Designing a nanobody against bacterial RecX

Target, the regulatory protein RecX: MTEEEPSYAQALQKAFRALAARDRSEREIRTRLKTGKFDDATVDSVVKRLYELGYLDDVAVARRWVRNLAVERLMSDRRIGVRLSDRGLDREVIRASLEEVRREISEAAAVRKILRREIGRTPLPAGTKERQKMVRRLMGLGFPPEAVFDNIREIGNEEEDIP

Starting nanobody: QVKLQQSGGGLVQPGGSLRLSCAASESVFRIPQMGWYRQAPGNQRELVATILLVPIILYADSVKGRFTISRDNAKNTVYLQMNNLEPGDTAVYYCNLIALARPGRFGDYWGQGTQVTVSS

The site is largely helical, with the nanobody lying against target residues including A9, L12, F16, R17, A20 and Y55. Numbering runs sequentially along each chain, without an antibody scheme. All structures and binding effects are computed, and none has been tested experimentally. Each round mutates the parent sequence, the best design so far.

Problem: Should I expect V to I at position 54, in CDR2, to boost binding?

Solution: No, expect no change. Valine grazes target R49 and L53, and the longer isoleucine rests against both, apparently adding too little to matter. The parent sequence stays.

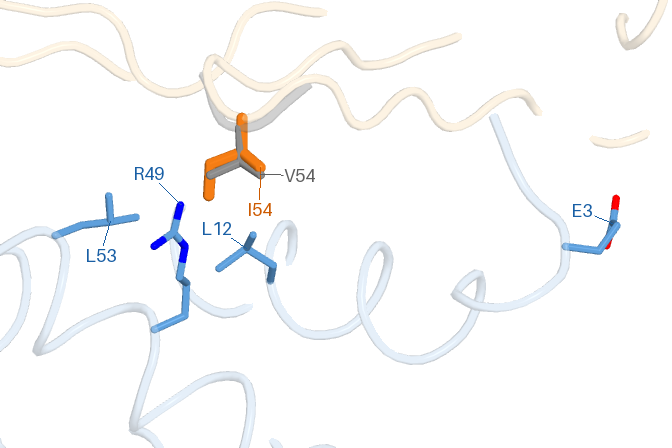
V to I at position 54 near target R49 and L53, with the old side chain gray, the new orange and target residues blue. The close-ups each come from a single predicted structure, whose polar contacts are dashed; only those that persist from model to model count as bonds in the text.

Problem: Is the variant with G to Y at position 107, in CDR3, predicted to bind more strongly?

Solution: Yes, stronger, and it becomes the parent sequence. Glycine brushes target A20, while tyrosine makes no lasting contact. Elsewhere, binder L52, L53 and L100 gain contacts with target A9, L12 and Y55, respectively. Replacing flexible glycine may help indirectly by steadying the loop.

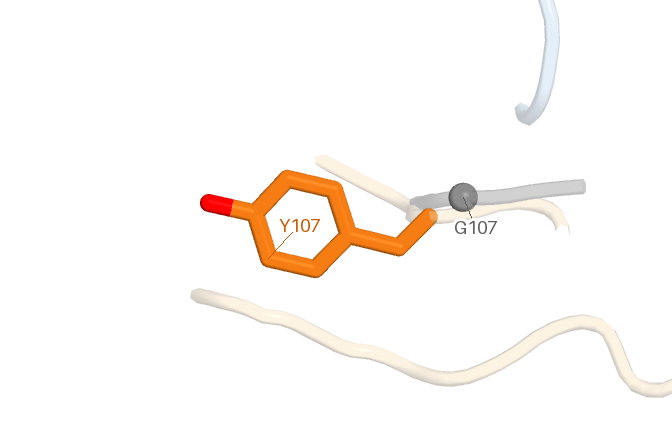
G to Y at position 107, with no target residue close enough to draw.

Problem: Were the binder to carry L to Y at position 58, in CDR2, how would it fare?

Solution: Likely far worse, so leucine stays. It sits against target Q10, which tyrosine hardly reaches. The broad, rigid ring may fit poorly against this helix.

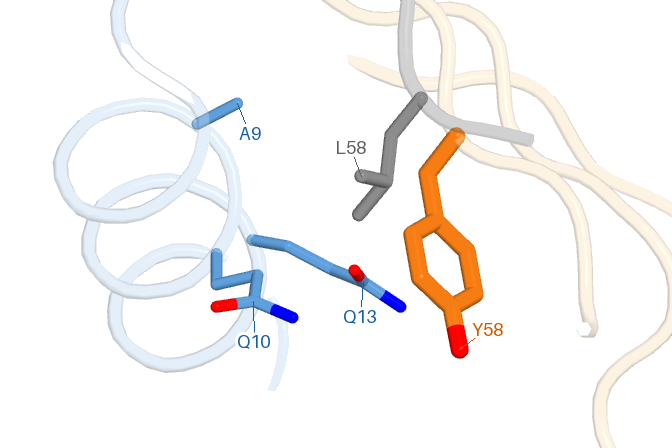
L to Y at position 58, near target A9, Q10 and Q13.

Problem: Could you tell me whether I to R at position 56, in CDR2, improves predicted affinity?

Solution: No, predicted affinity drops sharply, and isoleucine stays. It lies against target E3, Y8 and A9. Arginine cannot be placed reliably, so the cause is uncertain, but a long, charged side chain may suit Y8 and A9 poorly.

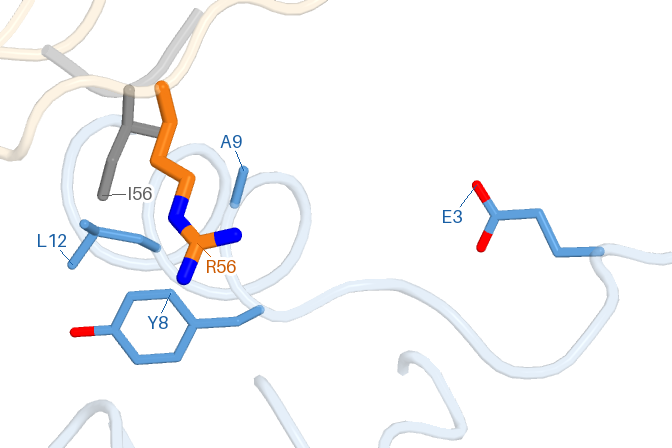
I to R at position 56, near target E3, Y8, A9 and L12.

Problem: How does L to E at position 100, in CDR3, affect complex formation?

Solution: Complex formation is predicted to be disfavoured, so leucine stays. Both residues touch target Y55, but an aromatic ring probably makes a poor neighbour for a carboxylate. Binder P103 also loses its backbone hydrogen bond to target R64.

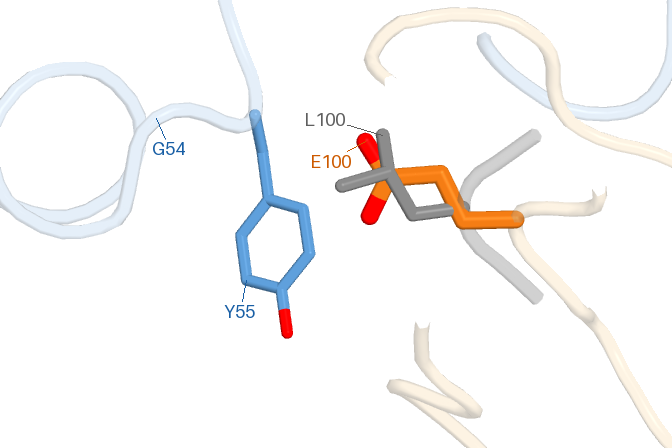
L to E at position 100, near target G54 and Y55.

Problem: Should I expect M to I at position 34, in CDR1, with F to L at position 106, in CDR3, to boost binding?

Solution: Yes, a boost is likely, and both mutations enter the parent sequence. Neither residue at 34 contacts the target steadily. L106 keeps phenylalanine's contacts with target F16, L19, A20 and Y55 and adds a backbone hydrogen bond to L19. Binder G104 and R105 gain hydrogen bonds to the backbone of target G54 and A21. The smaller leucine may let the loop settle closer, though neither mutation can be credited alone.

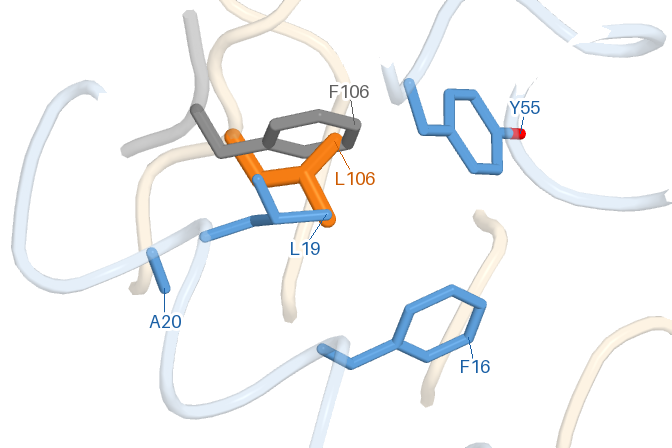
F to L at position 106, near target F16, L19, A20 and Y55.

Problem: Is the variant with L to F at position 52, in CDR2, a stronger binder in the model?

Solution: No, it is predicted to be weaker, and leucine stays. Leucine touches target A9, L12, Q13 and F16. Phenylalanine loses A9, and neighbouring binder L53 loses target L12, F16 and L53, suggesting that the ring displaces the loop.

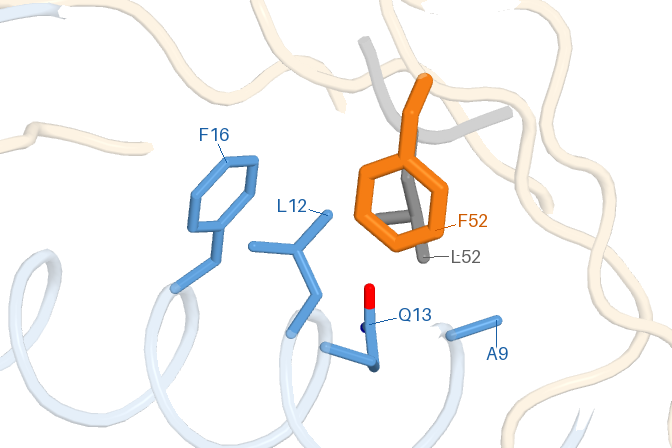
L to F at position 52, near target A9, L12, Q13 and F16.

Problem: With P to M at position 32, in CDR1, how would the binder fare?

Solution: Likely far worse, so proline stays. Both residues meet target F16 and Y55, so the contacts leave the decline unexplained. Proline's rigid ring may hold CDR1 in shape.

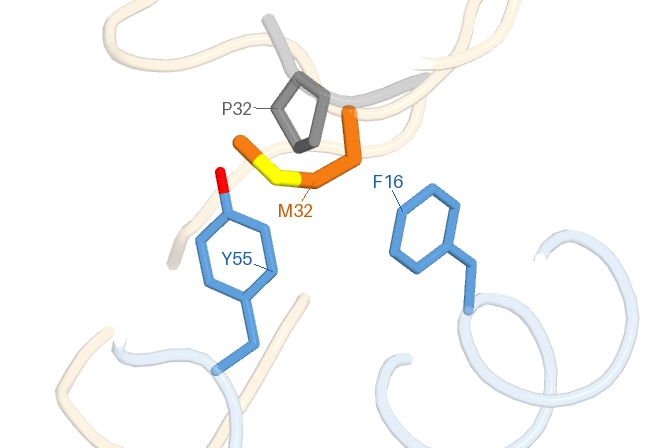
P to M at position 32, near target F16 and Y55.

Problem: Could you tell me whether L to M at position 52 improves modelled affinity?

Solution: No, modelled affinity is steady, and the parent sequence stands. Methionine preserves leucine's contacts with target A9, L12, Q13 and F16. Its flexible, nonpolar chain seems to fit where a ring struggles.

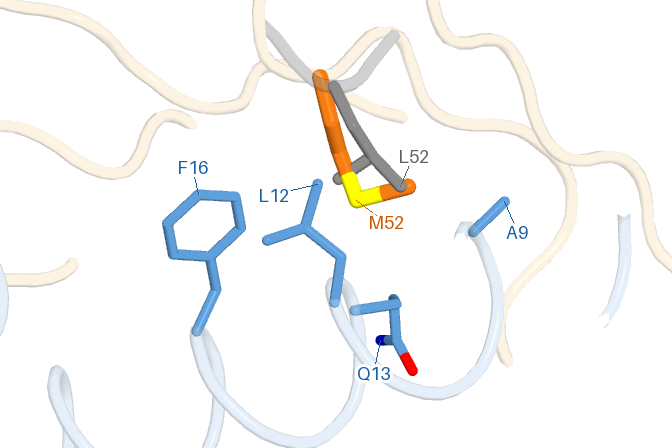
L to M at position 52, near target A9, L12, Q13 and F16.

Problem: What do R to M at position 30, in CDR1, and R to D at position 105, in CDR3, do to complex formation?

Solution: It is predicted to be strongly disfavoured, and both are dropped. Position 30 only skims target Y55 either way. R105 forms a salt bridge with target D23 and hydrogen bonds to the backbone of L19, A20 and A21. Aspartate loses these and puts a like charge beside D23. Repulsion is a plausible cause, though the mutations are not separated here.

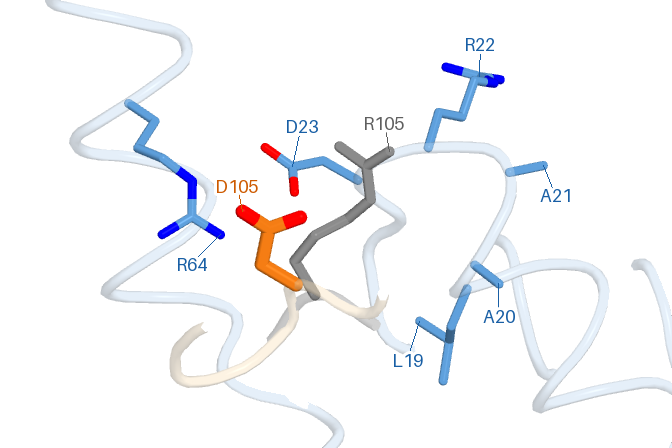
R to D at position 105, near target L19 through D23 and R64.

Problem: Should I expect Y to D at position 107 to boost binding?

Solution: No, expect no change, so tyrosine stays. Both only brush target A20, although binder R105 loses hydrogen bonds to the backbone of target L19 and A21. The earlier gain at 107 probably does not require an aromatic ring.

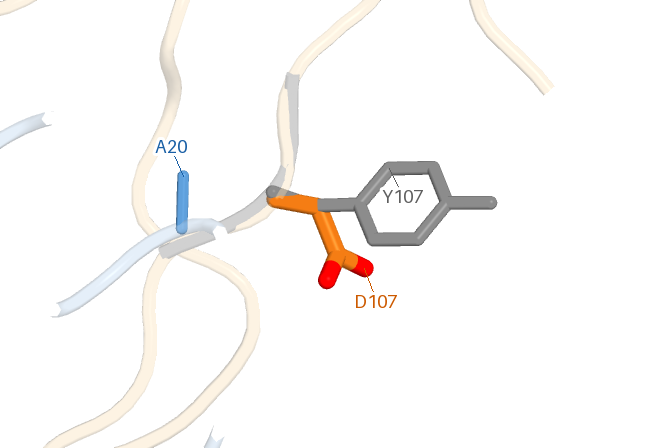
Y to D at position 107, near target A20.

Problem: Is the variant with D to A at position 108, in CDR3, predicted to bind more strongly?

Solution: Yes, stronger, and it becomes the parent sequence. Aspartate forms a salt bridge with target R17 and touches A20. Alanine merely grazes A20, and binder N96 loses its hydrogen bond to R17. These losses do not explain the gain; perhaps the salt bridge fails to repay the cost of stripping water from the charges.

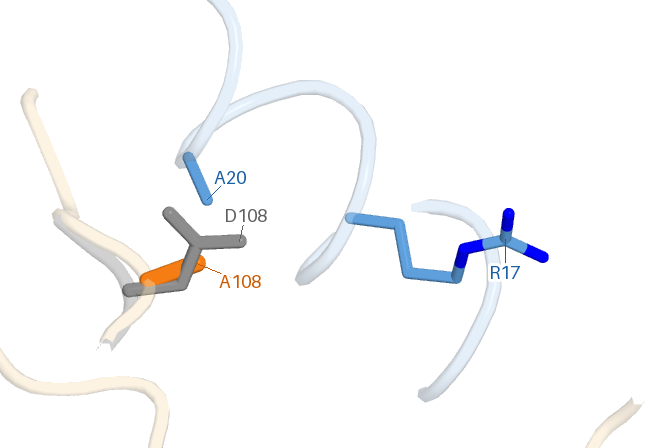
D to A at position 108, near target R17 and A20.

Problem: Were CDR3 to carry R to G at position 102 and L to F at position 106, how would the binder fare?

Solution: Likely worse, so neither is kept. R102 leans on target R64 despite their like charges, while glycine makes no steady contact. Phenylalanine loses leucine's contact with target A20 and its backbone bond to L19. This fits a preference for leucine, but either mutation could be responsible.

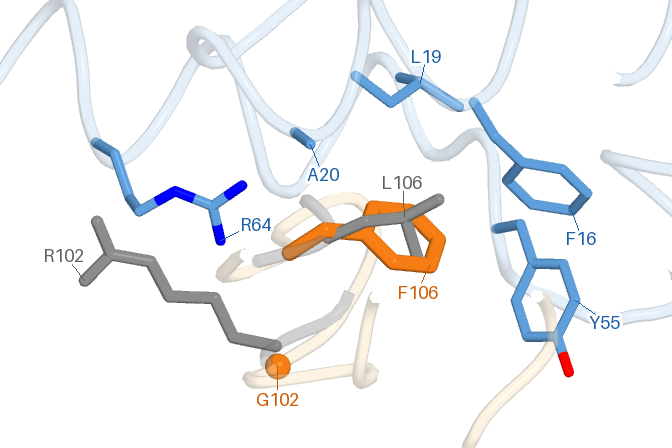
R to G at position 102 and L to F at position 106, near target F16, L19, A20, Y55 and R64.

Problem: Could you tell me whether R to G at position 105 improves computed affinity?

Solution: No, computed affinity drops, and arginine stays. Glycine gives up the salt bridge to target D23 and the hydrogen bond to the L19 backbone, and binder L106 loses its bond to L19 too. Binder R102 pairs with D23 instead, apparently without making up the loss.

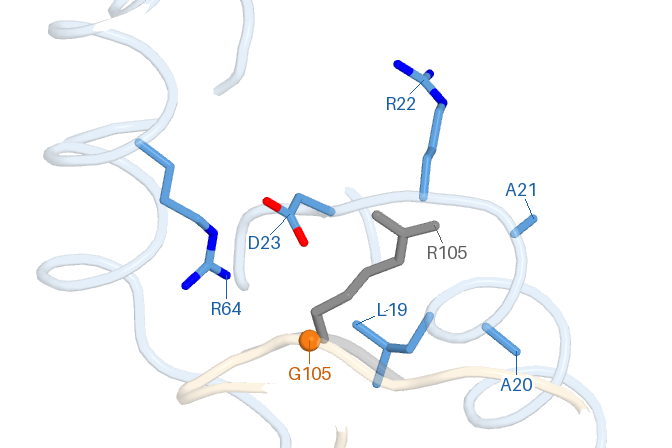
R to G at position 105, near target L19 through D23 and R64.

Problem: How does L to W at position 106 affect complex formation?

Solution: It is predicted to be strongly disfavoured, so leucine stays. Tryptophan keeps only target Y55, losing F16, L19, A20 and the backbone bond. Its double ring is probably too large for this hollow.

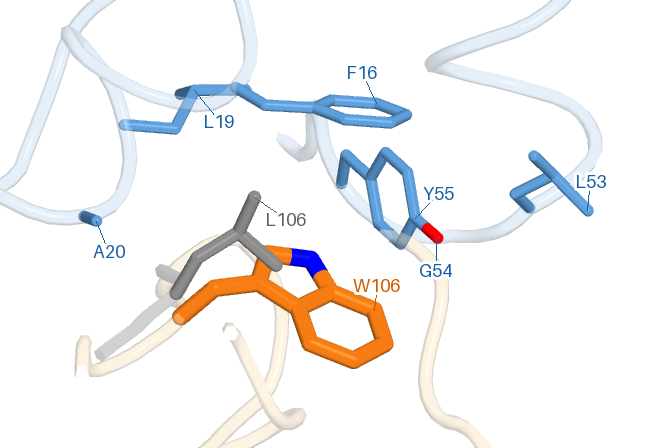
L to W at position 106, near target F16, L19, A20 and Y55.

Problem: Should I expect L to Y at position 52 to boost binding?

Solution: No, expect a steep decline, so leucine stays. Tyrosine gains a hydrogen bond to the backbone of target A9 but loses leucine's contact with L12. As with phenylalanine, binder L53 loses its packing, which the new bond seems unable to offset.

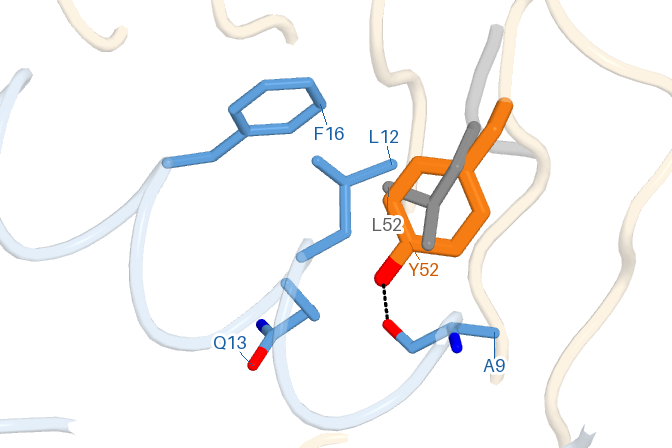
L to Y at position 52, near target A9, L12, Q13 and F16.

The best design carries M to I at position 34, F to L at position 106, G to Y at position 107 and D to A at position 108. It is predicted to bind far better than the start, with a confidently modelled interface.

Final nanobody: QVKLQQSGGGLVQPGGSLRLSCAASESVFRIPQIGWYRQAPGNQRELVATILLVPIILYADSVKGRFTISRDNAKNTVYLQMNNLEPGDTAVYYCNLIALARPGRLYAYWGQGTQVTVSS

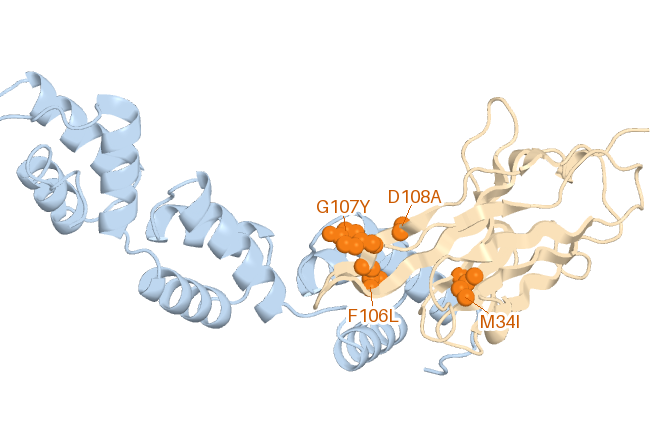
The final complex, with the target pale blue, the binder pale orange and changed side chains as orange spheres.

Against RecX, the predictions favour moderately sized nonpolar side chains over the helical patch: binder L106 among target F16, L19, A20 and Y55, leucine or methionine at 52, and I56 and L58 near target A9. They also favour binder P32 and L100 against target Y55, and binder R105 opposite target D23. Position 107 accepts tyrosine or aspartate, and alanine is preferred to aspartate at 108. They advise against aromatic rings at 52 and 58, tryptophan at 106, arginine at 56, glutamate at 100, and replacing P32 with methionine or R105 with glycine.